Sequence changes in a minibinder against mouse 5-hydroxyisourate hydrolase

The target is 5-hydroxyisourate hydrolase from Mus musculus.

Target sequence: MATESSPLTTHVLDTASGLPAQGLCLRLSRLEAPCQQWMELRTSYTNLDGRCPGLLTPSQIKPGTYKLFFDTERYWKERGQESFYPYVEVVFTITKETQKFHVPLLLSPWSYTTYRGS

Starting binder sequence: PRYISDIRRDGDEAVLSIRDAGSPFPLMMMHAPRDISDREAARLLRMLLEEVRVARRRGYKFIPLQ

All structures and effects on binding described here are a prediction model's estimates, presumably sensible but not measured.

1. The first variant combines L27->E, M29->N and P33->M in the binder's third strand with I63->F in a loop. It is inferior by the score to the starting design, which remains the baseline. The model cannot place either binder on the target reliably, so no contacts are available to explain the difference.

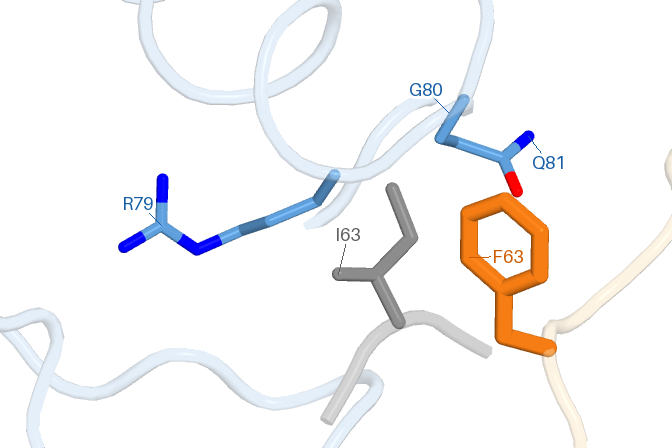
Binder change I63->F near target R79, G80 and Q81, with the old binder overlaid on the new pose, the old side chain gray, the new one orange and target residues blue. Each close-up shows one of several predicted models, with close polar atoms joined by dashes; the description keeps to bonds found in a majority of the models.

2. The single change P26->Y, in a binder loop just before the third strand, has a negative predicted effect. Proline restrains the backbone, whereas tyrosine frees it and adds a bulky ring. With the binder's placement uncertain before and after, however, the cause is unknown.

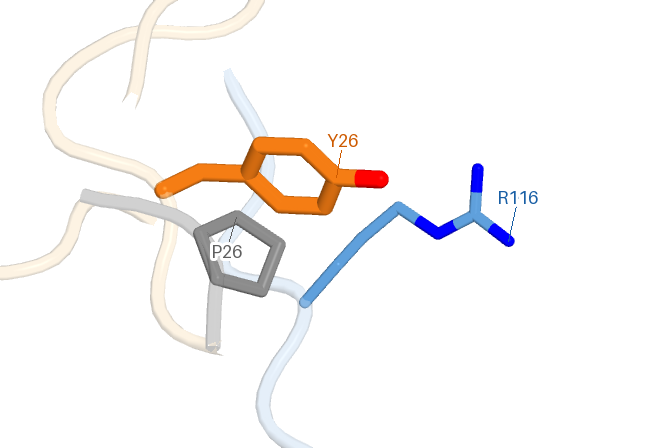
Binder change P26->Y beside target R116.

3. This variant makes L27->D and M29->H in the third strand, A55->Y in the helix and I63->L in a loop. By the score it is about level with the baseline, and it is not kept. No dependable binding mode emerges, and helpful and harmful changes could be masking one another.

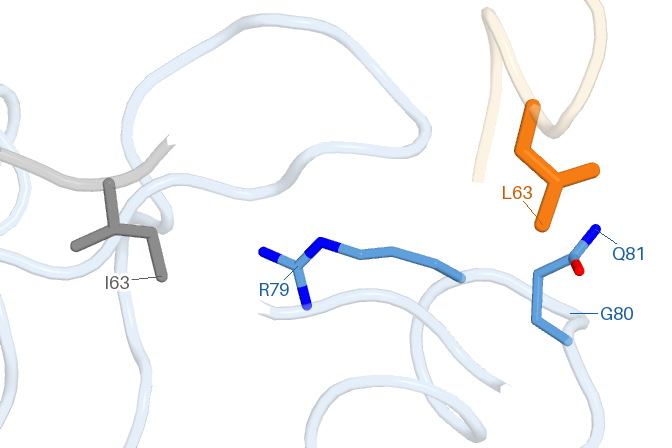
Binder change I63->L near target R79, G80 and Q81, with the old binder overlaid on the new pose.

4. Pairing P26->A in the loop with M29->E in the third strand has a roughly neutral predicted effect. Removing the proline ring and adding a negative charge leaves the binder's position as uncertain as before, and the starting design stays the baseline.

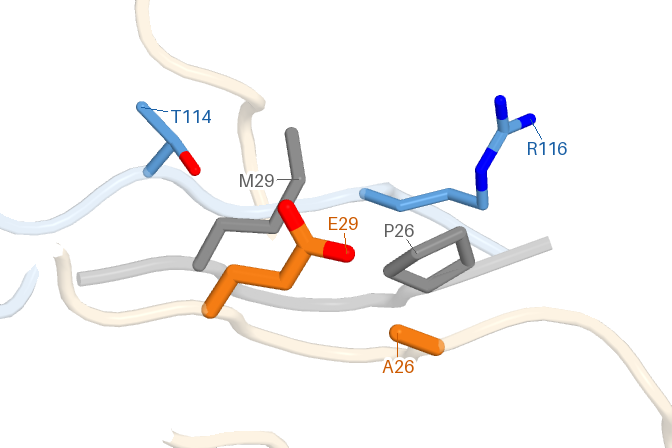
Binder changes M29->E and P26->A with target T114 and R116.

5. The changes Y60->N and Q66->N, both in the binder's C-terminal loop, give a variant that is inferior by the score. One trades an aromatic ring for a small amide, and the other shortens an existing amide side chain. Lost packing surface is a possible reason, but neither complex is modelled firmly enough to show it.

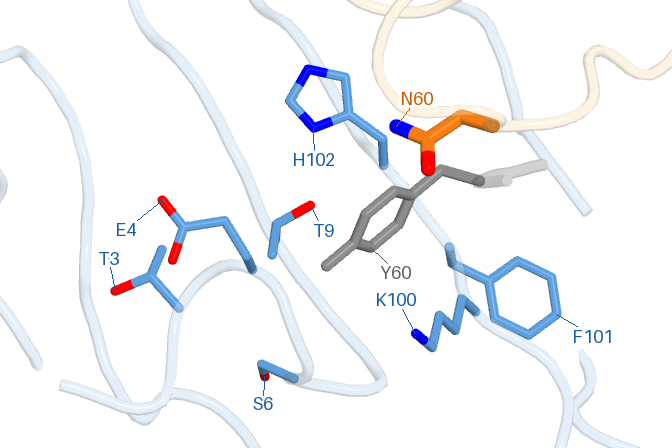
Binder change Y60->N among target residues including T9, K100, F101 and H102.

6. Two changes in the binder's helix, R43->H and A55->L, have a strongly positive predicted effect, and this variant becomes the baseline. The binder now takes a well-defined position, in which its L55 rests against target Y115 and its H43 makes no lasting contact with the target. Leucine reaches farther than alanine and offers a nonpolar surface suited to a tyrosine ring. That contact plausibly helps, but H43 could act through the binder's own fold, so the gain belongs to the pair.

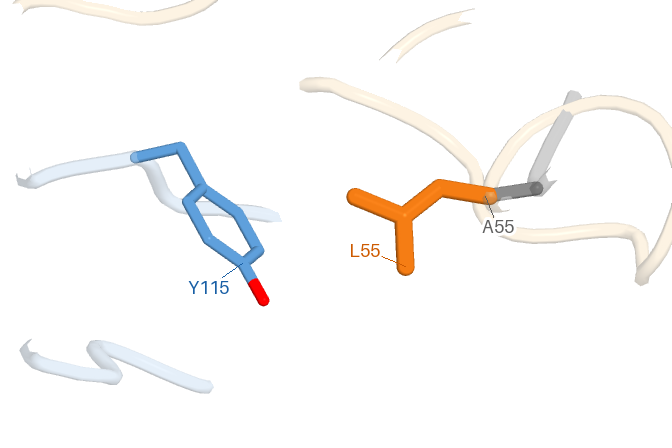
Binder change A55->L beside target Y115, with the old binder overlaid on the new pose.

7. With D12->I in a loop and L55->I in the helix, the predicted effect is close to nil. Binder D12 only grazes target F84, whereas I12 lies against it, and binder I55 keeps the contact with target Y115. Elsewhere, binder H31 loses a hydrogen bond to target Y112, and binder Y60 loses both its packing against target R116 and its hydrogen bond to that residue's backbone. The gains and losses may cancel, and the baseline stands.

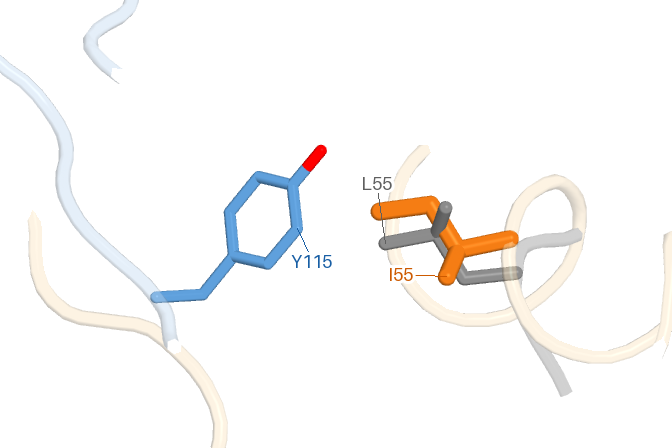
Binder change L55->I beside target Y115.

8. A variant carrying only K61->H, in the C-terminal loop, is superior by the score and becomes the baseline. Lysine and histidine both form a main-chain hydrogen bond with the backbone of target S118. Histidine is shorter and mostly uncharged, but the contact is unchanged and does not explain the improvement.

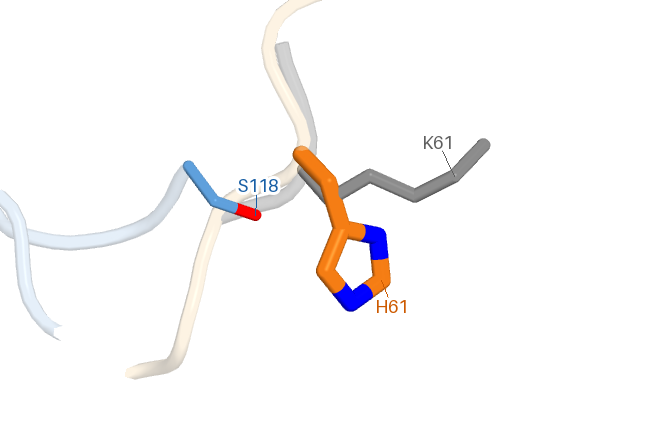
Binder change K61->H beside target S118.

9. Next come M29->E and A32->V in the third strand, R58->Q in the helix and H61->R in the loop, which together leave the score about where it was. Binder residue 29 still pairs with target T114 through the backbone, and residue 58 has no persistent target contact in either form. Binder V32 keeps its main-chain hydrogen bond to target Y85 and reaches target W110, while binder R61 adds a hydrogen bond to target S118. Binder D12, E13 and M30 also settle against target F84, Y85 and W110, respectively. The broader contact brings no predicted advantage, and the variant is set aside.

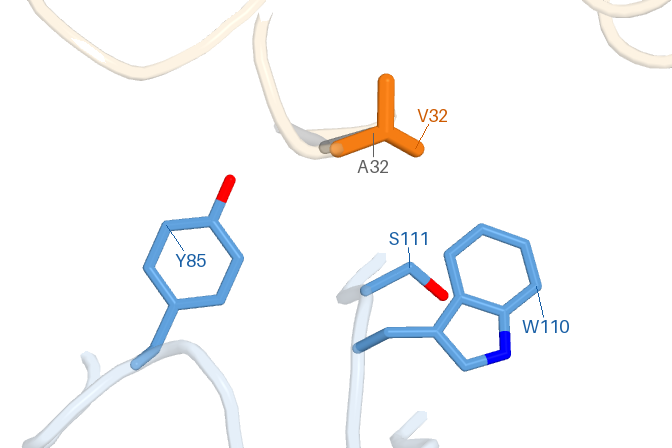
Binder change A32->V with target Y85, W110 and S111.

10. On its own, A32->M in the third strand is essentially neutral by the score and is not carried forward. Methionine preserves the backbone hydrogen bond to target Y85 and touches target W110, as binder M30 now does too. Binder I63 gains contact with target F101, but binder Y60 loses its hydrogen bond to the backbone of target R116. Extra nonpolar bulk at position 32 appears to be accommodated without being rewarded.

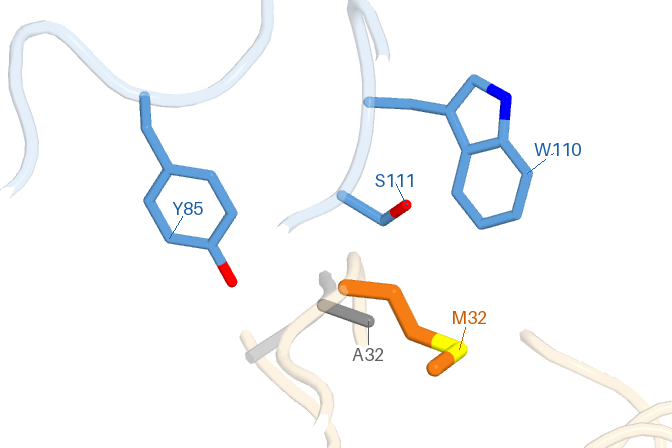
Binder change A32->M with target Y85, W110 and S111.

11. For L65->W, near the binder's C terminus, the predicted effect is probably negative, and the baseline is retained. Leucine lies against target Y115 and R116, and the larger indole extends this to target V90 and T114. Binder I63 again gains target F101, and binder Y60 again loses its bond to the target R116 backbone. The same shifts carry no net penalty in variant 10, so any cost here may come from fitting in so large a ring.

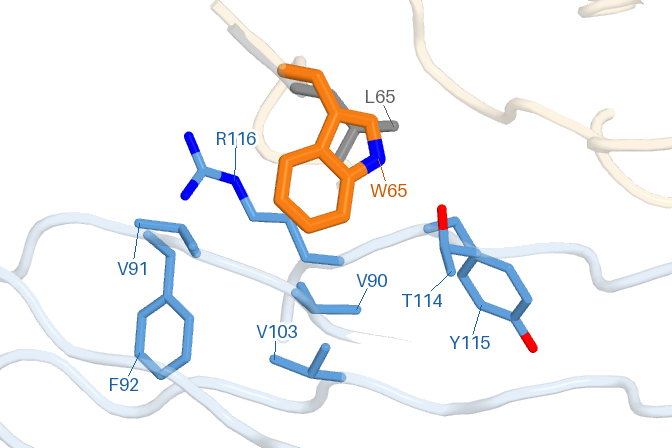
Binder change L65->W among target residues including V90, T114, Y115 and R116.

12. The loop changes D12->N, H61->K and L65->I, together with M29->E in the third strand, have a positive predicted effect. All four enter the baseline, returning position 61 to lysine. Binder N12 sits against target F84, which aspartate only brushes, and a neutral amide may suit that nonpolar ring better than a charge does. Binder E29 and K61 retain the backbone pairing with target T114 and S118, respectively. Binder I65 contacts target R116 but no longer Y115, and binder P64 loses its main-chain bond to target R116. The contacts are thus mixed, and no single change can take the credit.

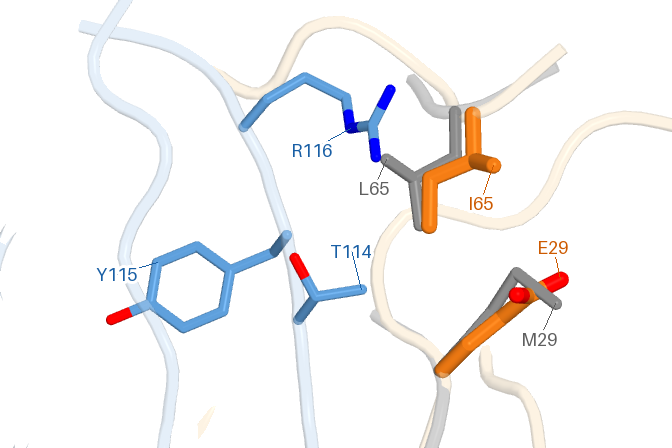
Binder changes M29->E and L65->I with target T114, Y115 and R116.

13. Introducing aromatic rings through A32->Y in the strand and I63->W in the loop yields a variant neither superior nor inferior by the score. Binder Y32 keeps the bond to target Y85 and adds contact with target S111. Binder W63 retains the packing against target F101, R116 and G117 and the backbone pairing with R116, and it also reaches target Q99. Binder Y60 meets target H102 as well. The smaller residues seem to supply what is needed already, and they stay.

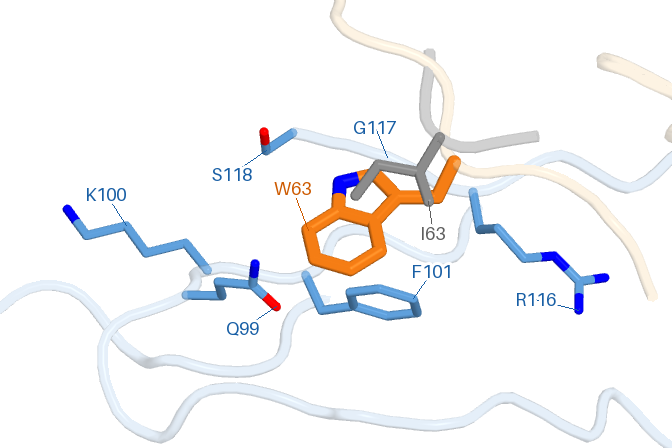
Binder change I63->W among target residues including Q99, F101, R116 and G117.

14. This variant combines F25->H and I63->Q in loops, E29->M in the third strand and L55->A in the helix. It is far inferior by the score, and the model can no longer settle on a binding position. In the baseline, binder F25 has no stable target contact and E29 pairs with target T114 through the backbone, as methionine does in earlier baselines. Binder L55 covers target Y115, and binder I63 lies against target F101, R116 and G117. Shrinking one of these nonpolar side chains while making the other polar is a plausible cause, although the four changes are not separated.

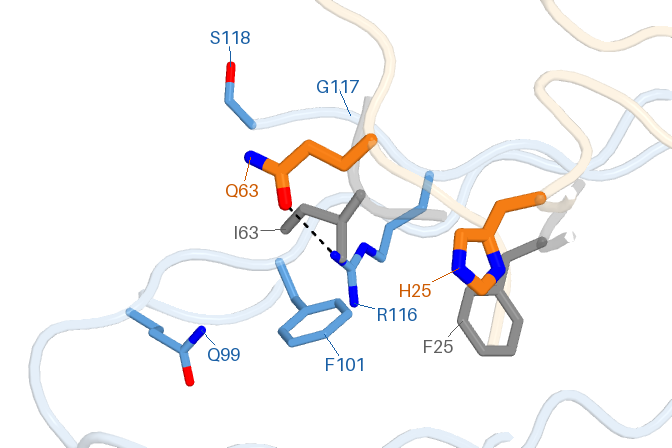
Binder changes I63->Q and F25->H with target residues including F101, R116 and G117.

15. The predicted effect of M30->H and A32->V in the strand, with K61->R and I65->L in the loop, is negligible. Binder M30 rests against target T113, whereas H30 hydrogen-bonds to it and to the backbone of target Y112. Binder residues 32 and 61 keep their main-chain bonds, and L65 regains target Y115. The backbones of binder I63, P64 and Q66 also gain hydrogen bonds to target R116. Such bonds replace ones made with water, which may be why they yield little, and the baseline is unchanged.

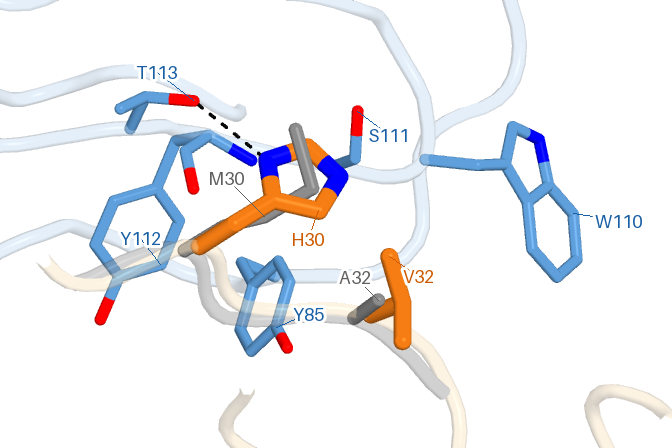
Binder changes M30->H and A32->V with target residues including Y85, Y112 and T113.

16. Combining M28->I in the third strand with L55->A in the helix gives a variant on a par with the baseline by the score, and it is not adopted. Binder I28 contacts target T113 and Y115, just as methionine does. Binder A55 falls short of target Y115, and binder I63 loses its packing against target R116. However, binder E51 now lies against target Y115 and hydrogen-bonds to it, and binder Y60 reaches target H102. Leucine at 55 is therefore dispensable in this setting, perhaps because E51, a helical turn away, compensates. Its removal alone is unlikely to explain variant 14.

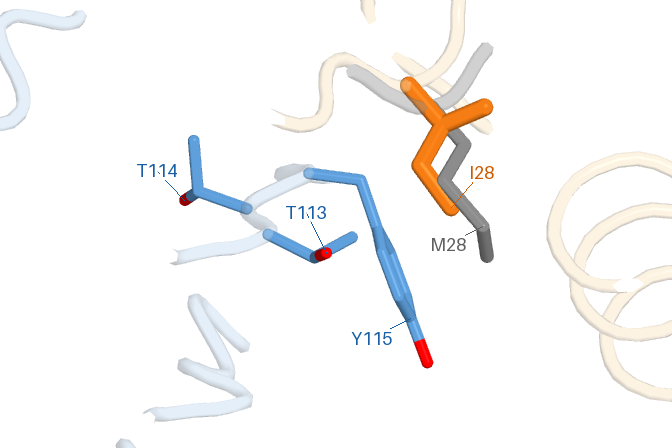
Binder change M28->I with target T113, T114 and Y115.

17. The lone change E13->L, in the binder's second strand, has a strongly negative predicted effect. In the baseline, binder E13 hydrogen-bonds to target Y85, and with leucine the binder has no reliable placement at all. A carboxylate can accept a hydrogen bond from a tyrosine hydroxyl, which a hydrocarbon side chain cannot. This suggests that the bond helps to anchor the binder, though glutamate may also support its fold. E13 stays.

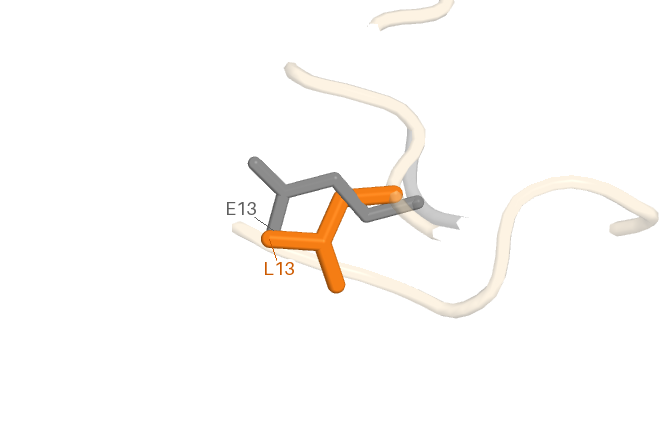
Binder change E13->L, with the old binder overlaid on the new pose and no target residue near enough to be drawn.

18. Applying the loop change K61->H to the present baseline makes no appreciable difference to the score. The backbone bond with target S118 persists, and binder Y60 gains contact with target H102. The same change is favorable in variant 8, so its value seems to depend on the surrounding sequence. Lysine is kept.

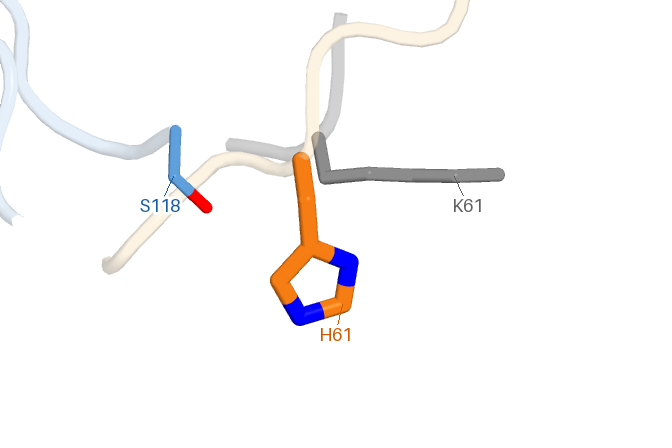
Binder change K61->H next to target S118.

The best design overall is variant 12, which is far superior to the start by the score. It differs from the starting binder by D12->N, M29->E, R43->H, A55->L and L65->I.

Final binder sequence: PRYISDIRRDGNEAVLSIRDAGSPFPLMEMHAPRDISDREAAHLLRMLLEEVRVLRRRGYKFIPIQ

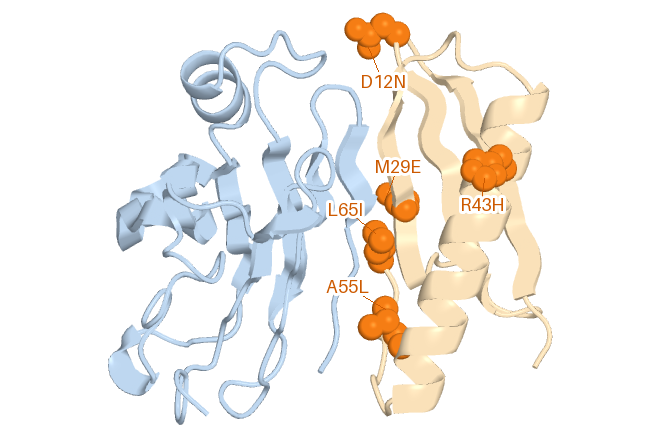
The whole final complex, with the target pale blue, the binder pale orange and the side chains that differ from the start as orange spheres.

The predictions favor a binder that pairs its backbone with the target's C-terminal stretch. Binder H31 and E29 bond with target Y112 and T114 along a strand, and binder I63 and K61 continue the pattern with target R116 and S118. Because these bonds use the main chain, some side chains can vary: methionine or glutamate serves at 29, and lysine, histidine or arginine at 61. Alanine suffices at 32, whose backbone bonds to target Y85.

Around this pairing, the predictions favor mostly nonpolar cover for the target's aromatic rings. Binder M28, L55, Y60 and F62 surround target Y115, binder I63 meets target F101, and binder P33 lies against target F84 and W110. Position 63 appears to suit a sizeable hydrophobic residue, and 65 a medium aliphatic one beside target R116. Among the polar residues, glutamate at 13, bonded to target Y85, has the clearest support. Binder H31 also touches target Y85 and Y112, and the neutral N12 sits against target F84.

The predictions argue against leucine at 13, against stripping nonpolar bulk from 55 and 63 together (an inference from a combined variant), and probably against tryptophan at 65. Enlarging side chains at 32 or 63 simply to touch more of the target brings no expected gain in binding.